# Variants of a minibinder against a Caldivirga DUF4065 domain-containing protein

The target was a DUF4065 domain-containing protein from Caldivirga.

Target sequence: MDALMRFMRITIKGGLRIFTVMEDIRKCILLDSIRMLDGSCSIDKLALLMYIVDKQSGFSVFTWSIEDYFPVSQDFLDTVEELRRGGYVVVDNGKVSVTDAVFDSSACSNHWLYGRLISYVSDVIGKYKGKDVNELLSEVVEIP

Starting binder sequence: SELKEKFLNIIKAKRQYMYRIIWLEESGDYSAENIQKLAEAKQKYEQYSREIKRLRKELLAQE

Co-folded model of the target and the binder:
């Protein structure tokens, strides 16, 4: 109790540091994923790939639910928007592309979670890069 | 199957119209042309929502 309460209070006072690290990991993972997809992809393809990463890794970096046979995640969409507002990606009619802006990845590069996640990301993108959204969707969501 | 592929295509189309609606609403363009484009996109979005329900019933009946 006391150690947890102190940790929560330190987190609240310096909570931007811990919250920022997880947000930075999400941003790093998305930027790396888009770069592995040659700098551009549909947001739906990116979402399906991140859904697969979270299911295979068990880390649940994003929170997913299935809506109308498609995995949706508000924190995934929020992360894409944060990257857009920061100038790290452009979003146009459901497509996301990286820009030349350099994201400060210092919080990610030595973090154990990032190191594990990037291995899963690399494997998943390597397997599925050439598949379209319909092929990915039929593999990850149960279609009647 | 042809029905299953149609179902997947309608899911994809619905998502494309979702992004179009978001884009049009966030553009800040309130011209009559853009208002009409937005209305048409919303109509398509709802049409695809109904089509997903209909095709699901057909897929289950095919079982």
């Amino acid at each position: 109790m006391d150690a947890l309460m102190r940790f929560m209070r330190i987190t609240i006072k310096g909570g931007l540091r811990i919250f920022t690290v997880m947000e930075d990991i999400r941003k790093c993972i998305l930027l790396d994923s888009i770069r592995m997809l040659d700098g551009s992809c549909s947001i739906d393809k990116l979402a399906l790939l991140m859904y697969i990463v979270d299911k295979q890794s068990g880390f649940s970096v994003f929170t997913w639910s299935i809506e109308d046979y498609f995995p949706v995640s508000q924190d995934f969409l929020d992360t894409v928007e944060e990257l857009r507002r920061g100038g790290y990606v452009v979003v146009d009619n459901g497509k996301v592309s990286v820009t030349d802006a350099v994201f400060d990845s210092s919080a990610c590069s030595n973090h154990w979670l990032y190191g594990r996640l990037i291995s899963y990301v690399s494997d998943v993108i390597g397997k599925y890069k050439g598949k379209d959204v319909n092929e990915l969707l039929s593999e990850v969501v149960e279609i009647p | 199957s042809e029905l299953k592929e149609k179902f997947l295509n309608i899911i994809k189309a619905k998502r494309q119209y979702m992004y179009r609606i978001i884009w049009l609403e966030e553009s800040g363009d309130y011209s009559a042309e853009n208002i009409q484009k937005l209305a048409e996109a919303k109509q398509k979005y709802e049409q695809y929502s109904r089509e997903i329900k209909r095709l699901r019933k057909e897929l289950l009946a095919q079982e």

All structures and effects described here were predicted, and none came from a binding measurement.

## K12L

K12L, in helix 1 of the starting binder, greatly increased predicted affinity. Lys12 had only grazed the target's Asn134, whereas leucine sat against Phe70, Val133, Asn134 and Leu137. This largely nonpolar patch probably suited a hydrophobic side chain better than a charged one. The variant became the template for further mutations.

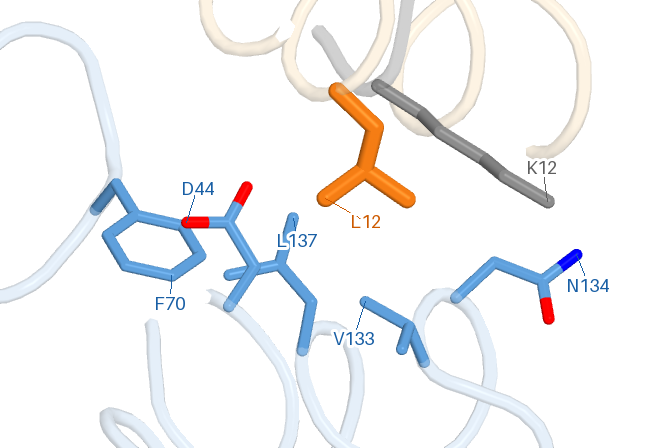
K12L, with the old side chain in gray, the new one in orange, and target residues Phe70, Val133, Asn134 and Leu137 in blue. These views use one predicted model apiece and draw its polar contacts as dashes; the description keeps to bonds found in a majority of the models.

## F7I

Predicted affinity decreased with F7I in helix 1. Phe7 had spanned the target's Tyr69, Ile143 and Pro144, but the smaller isoleucine reached only Ile143. The binder's Leu59 and Leu60 also lost contact with Pro144, suggesting that the ring supported neighboring packing. Phe7 was retained.

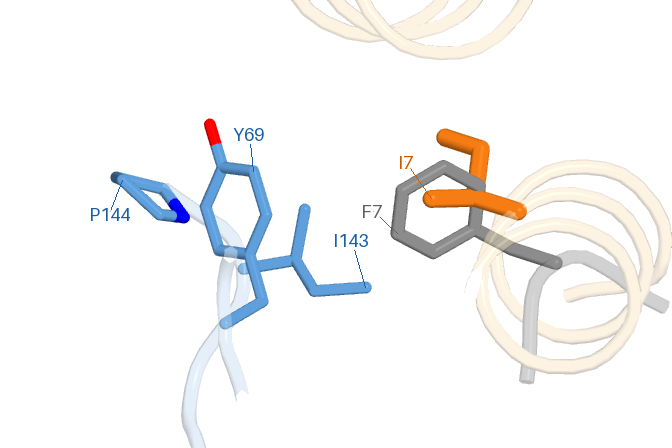
F7I beside target residues Tyr69, Ile143 and Pro144.

## I52M

The helix 2 mutation I52M increased predicted affinity and joined the template. Ile52 had rested on the target's Tyr69, while methionine lay against Asp68 in the same loop. The longer, more flexible side chain may have followed the loop's surface more closely.

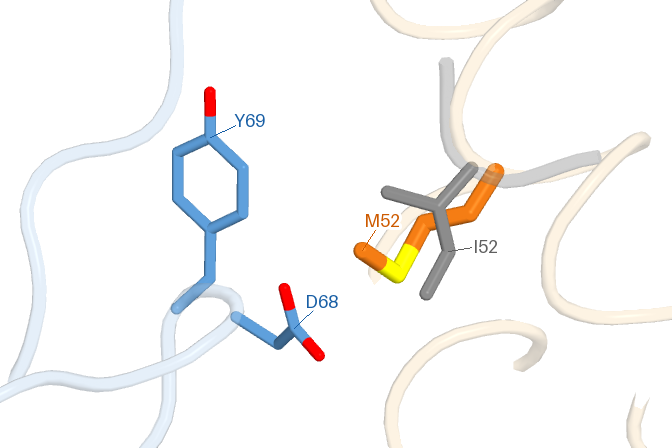
I52M with the target's Asp68 and Tyr69.

## L8Y

L8Y left predicted affinity about the same. At this helix 1 position, tyrosine preserved leucine's contacts with the target's Leu137, Ser138 and Ile143 and added a hydrogen bond to the Val141 backbone. Binder Leu59 lost contact with target Pro144, possibly offsetting that addition. The template kept Leu8.

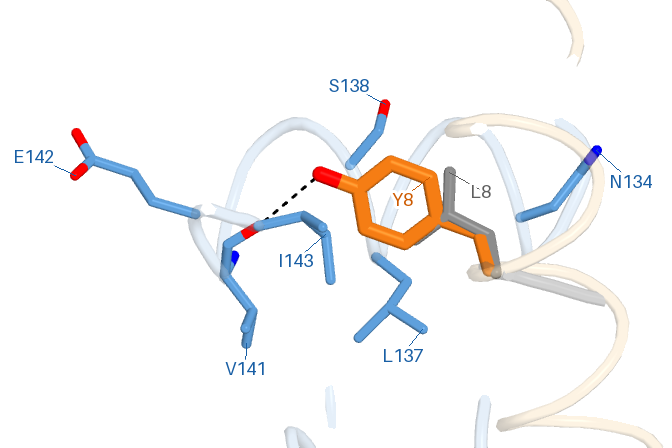
L8Y among target residues Leu137, Ser138, Val141 and Ile143.

## F7R and Y19A

Together, F7R and Y19A sharply decreased predicted affinity and were discarded. The variant could not be placed reliably on the target, so its contacts were unknown. In the template, Phe7 had covered target Tyr69 and Ile143, while Tyr19, farther along helix 1, had met target Ile43, Asp44 and Gly94. Losing both rings plausibly undermined both ends of the interface, although their contributions could not be separated.

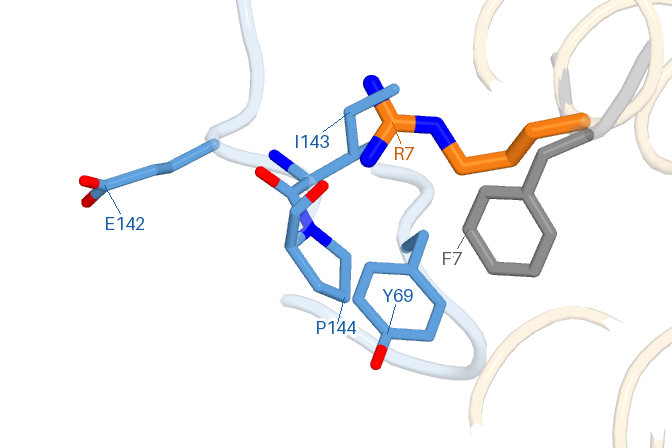
F7R, with the variant laid onto the template's pose, near target Tyr69, Ile143 and Pro144.

## F7Y

A large decrease in predicted affinity followed F7Y, and Phe7 stayed. Tyrosine touched target Tyr69 and Ile143 just as phenylalanine had. Binder Ile11 lost contact with target Leu137, but new hydrogen bonds appeared elsewhere, so the contacts did not explain the size of the decrease. Burial of the added hydroxyl without a partner was one possible cause.

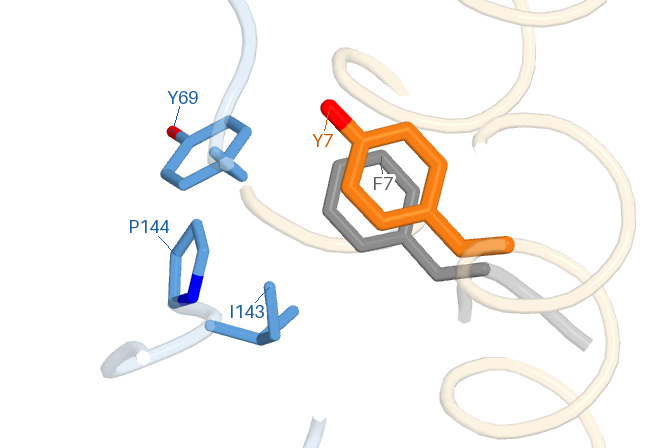
F7Y next to the target's Tyr69, Ile143 and Pro144.

## L12I

Predicted affinity was essentially unchanged by L12I, which was not adopted. Isoleucine met the same target residues as leucine: Phe70, Val133, Asn134 and Leu137. The patch apparently accepted either branching pattern. New hydrogen bonds from binder Arg20 and Trp23 to target Asn93 and Asp92, respectively, brought no net benefit.

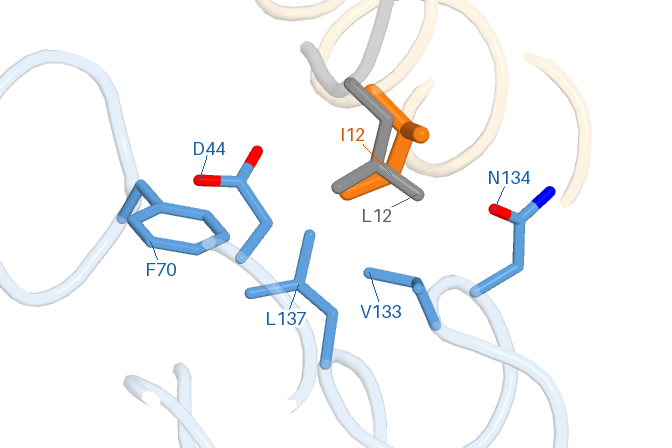
L12I amid target residues Phe70, Val133, Asn134 and Leu137.

## R15E and E63K

Combining R15E with E63K greatly decreased predicted affinity, and neither was kept. No dependable binding arrangement emerged. Arg15, in helix 1, had formed a salt bridge with target Asp44 and leaned on Phe70, whereas the binder's terminal Glu63 had scarcely reached target Pro144. Repulsion between Glu15 and Asp44 was the likelier cause, but neither mutation was tested alone.

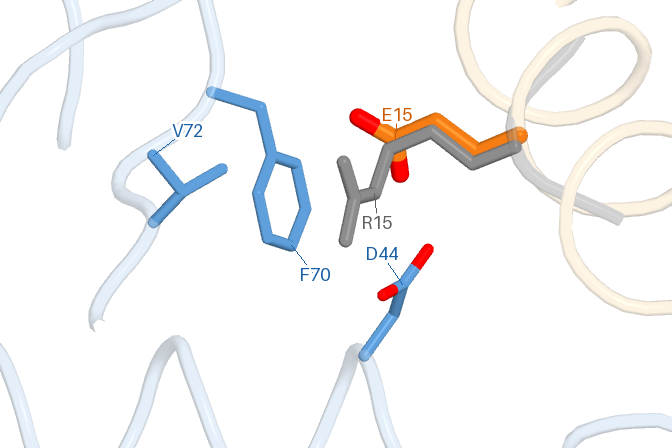
R15E, with the variant superposed on the template's pose, near target Asp44, Phe70 and Val72.

## R15I and Y19R

The pair R15I and Y19R decreased predicted affinity. Ile15 maintained the contact with target Phe70 but could not supply the salt bridge to Asp44. Arg19 took over that bridge and touched target Ile43 and Leu77, giving up tyrosine's packing against Asp44 and Gly94. Relocating the positive charge apparently did not replace the original arrangement, which remained in the template.

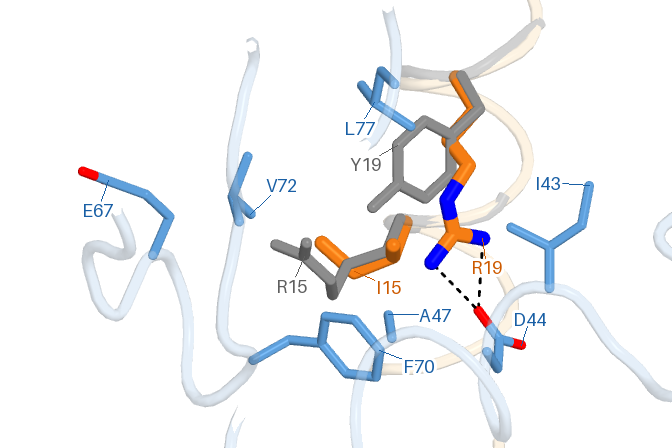
R15I and Y19R, with the old binder laid onto the new pose, beside target Ile43, Asp44, Phe70 and Leu77.

## L12W

With L12W, predicted affinity decreased steeply. Tryptophan contacted the target's Asp44 and Val133 but forfeited leucine's contacts with Phe70, Asn134 and Leu137. The rigid indole was probably too bulky to settle into the space that leucine occupied, and Leu12 was retained.

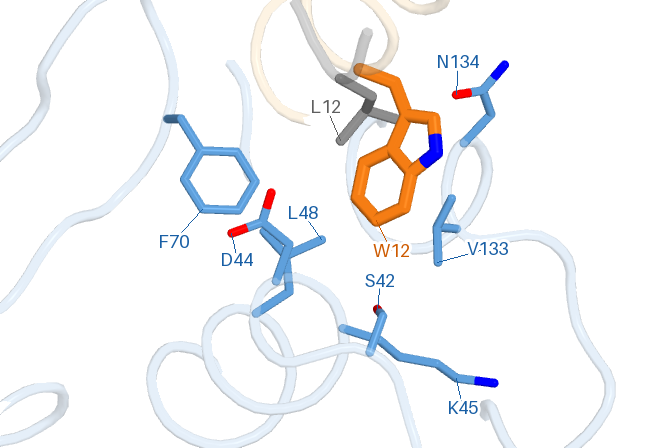
L12W with target residues Asp44, Phe70, Val133 and Asn134.

## Y19K and R20Q

Y19K with R20Q produced a large decrease in predicted affinity, and both were dropped. Lys19 formed a salt bridge with target Asp44 but reproduced none of tyrosine's packing. Arg20 had only brushed target Asn93, and Gln20 found no stable partner. The binder also shifted, separating its Leu8 from target Ile143 and its Met52 from target Asp68. The missing ring may have mattered most, though the pairing left this uncertain.

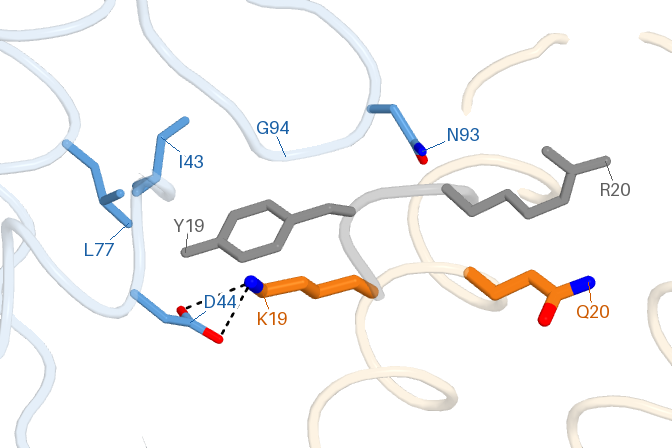
Y19K and R20Q near the target's Ile43, Asp44, Asn93 and Gly94.

## L8K

L8K made no appreciable difference to predicted affinity and was not carried forward. Like leucine, lysine lay along target Leu137 and Ile143, and it also hydrogen-bonded to Asn134 and Ser138. Its hydrocarbon stem probably stood in for leucine while its amino group found polar partners.

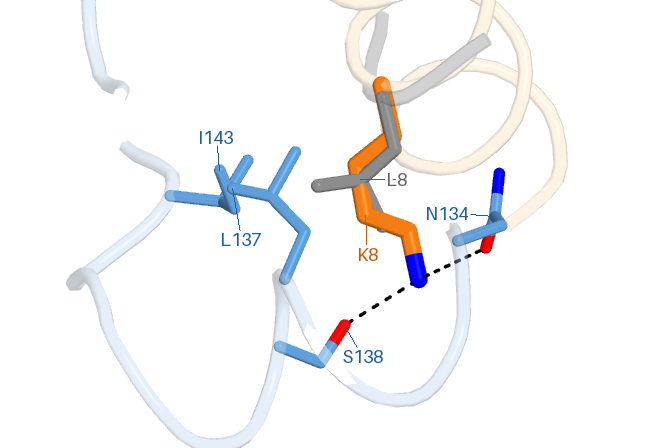
L8K alongside target Asn134, Leu137, Ser138 and Ile143.

## L12M

Predicted affinity held roughly steady with L12M. Methionine kept leucine's contacts with target Phe70 and Val133, and exchanged those with Asn134 and Leu137 for Asp44. A flexible hydrophobic residue of similar size thus seemed sufficient, but the template kept leucine.

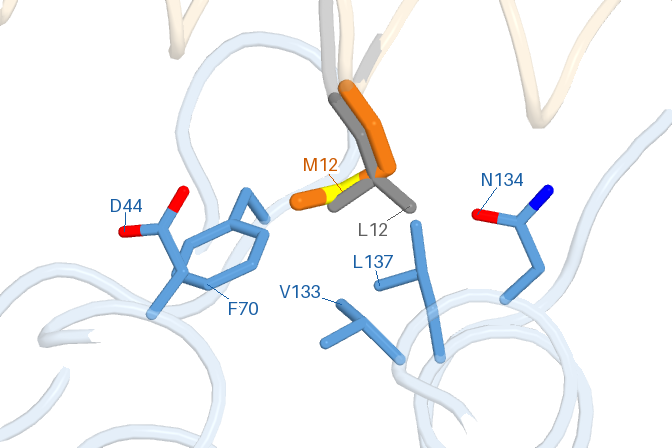
L12M beside target Asp44, Phe70, Val133, Asn134 and Leu137.

## Y19R

On its own, Y19R greatly decreased predicted affinity, so Tyr19 stayed. Arginine made a salt bridge with target Asp44 but lacked tyrosine's packing against Ile43, Asp44 and Gly94. As with lysine, charge pairing seemed a poor substitute for the ring. The decrease had been smaller alongside R15I, perhaps because two arginines were not then competing for Asp44.

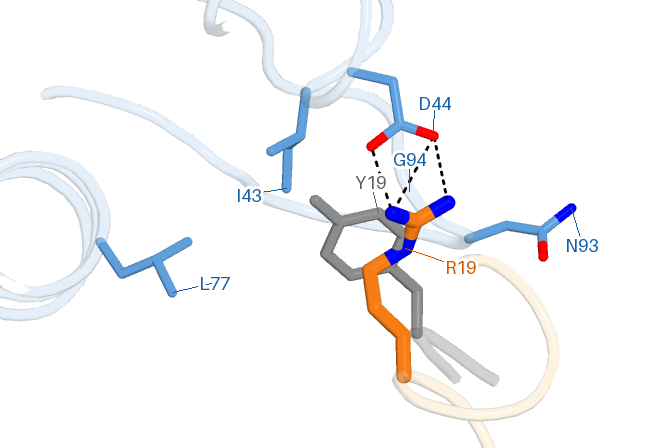
Y19R with the target's Ile43, Asp44, Leu77 and Gly94.

## E5M

E5M, early in helix 1, had little effect on predicted affinity. Glutamate had made only marginal contact with target Asn134, whereas methionine rested against it. A nonpolar contact with a polar residue at the interface edge probably offered little, and the mutation was set aside.

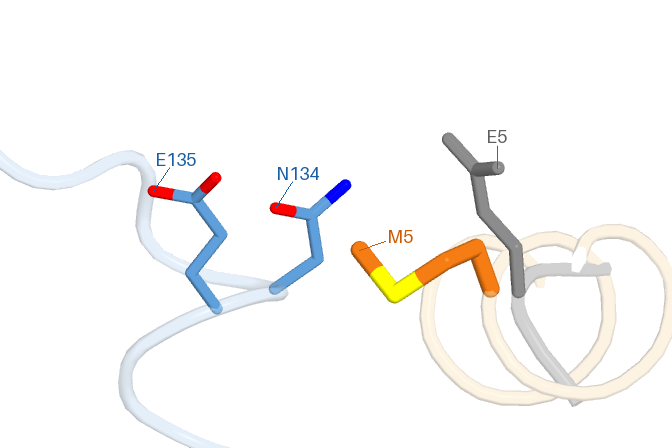
E5M near target residues Asn134 and Glu135.

## N9P

Introducing N9P decreased predicted affinity. Asn9 had hydrogen-bonded to the target's Asn134, which proline hardly reached. Proline also lacks the backbone amide hydrogen used within a helix, so distortion of helix 1 may have added to the cost. Asn9 was retained.

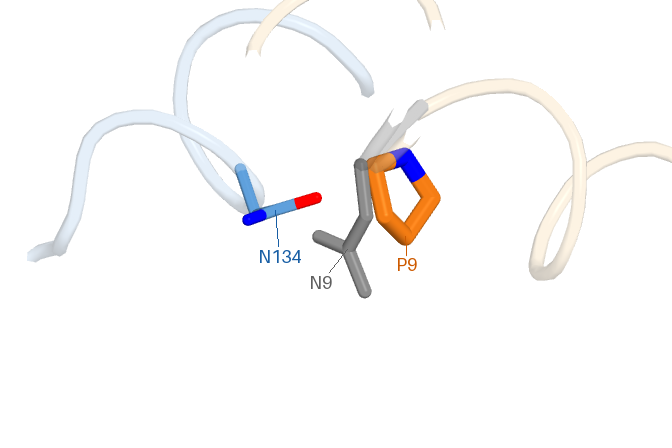
N9P opposite the target's Asn134.

## W23S and R56E

Predicted affinity increased when W23S and R56E were combined, and both entered the template. Trp23, in helix 1, had only skimmed target Val91 and Asp92, and serine made no lasting contact. In helix 2, Glu56 both hydrogen-bonded to and lay against target Tyr69, as arginine had. Binder Glu26 no longer sat near the like-charged target Glu81, but that had also happened in variants that did not improve. The contacts therefore gave no clear explanation, and neither mutation could be credited alone.

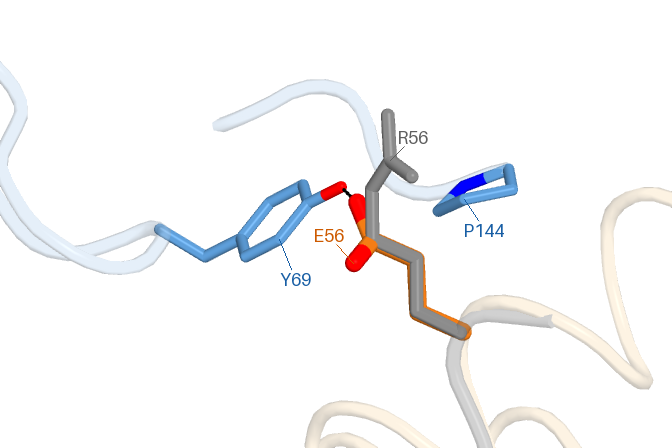
R56E with target residues Tyr69 and Pro144.

## The design with K12L, W23S, I52M and R56E

The best design carried these four mutations. Its predicted affinity was far higher than that of the starting binder, and its interface was modelled with confidence.

Final binder sequence: SELKEKFLNIILAKRQYMYRIISLEESGDYSAENIQKLAEAKQKYEQYSREMKRLEKELLAQE

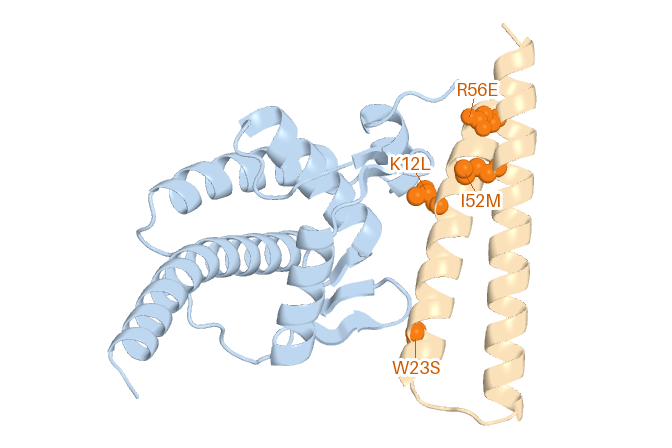
The whole final complex, with the target in pale blue, the binder in pale orange and side chains that differ from the start as orange spheres.

## What the predictions favored

Binder helix 1 carried most of the interface. At position 12, the predictions favored a medium-sized hydrophobic residue facing target Phe70 and Val133: leucine, isoleucine and methionine were comparable, while lysine and tryptophan fared far worse. Position 7 favored phenylalanine against target Tyr69 and Ile143, and even tyrosine was a poor replacement. Position 19 favored tyrosine, which combined packing against target Ile43 and Gly94 with a hydrogen bond to Asp44.

Among the polar contacts, the best design kept Asn9 opposite target Asn134, Arg15 paired with target Asp44, and Lys14 paired with target Asp68. Arg15 was changed only in double variants, however, and Lys14 was never varied. On helix 2, methionine at position 52 was favored beside target Asp68 and Tyr69, while Glu56 was supported only in combination with Ser23 on helix 1. Binder positions 5 and 8 tolerated the substitutions tried.

The predictions argued against proline at position 9, excess bulk or lysine at 12, trading the rings at 7 and 19 for smaller or basic side chains, and probably an acidic residue facing target Asp44.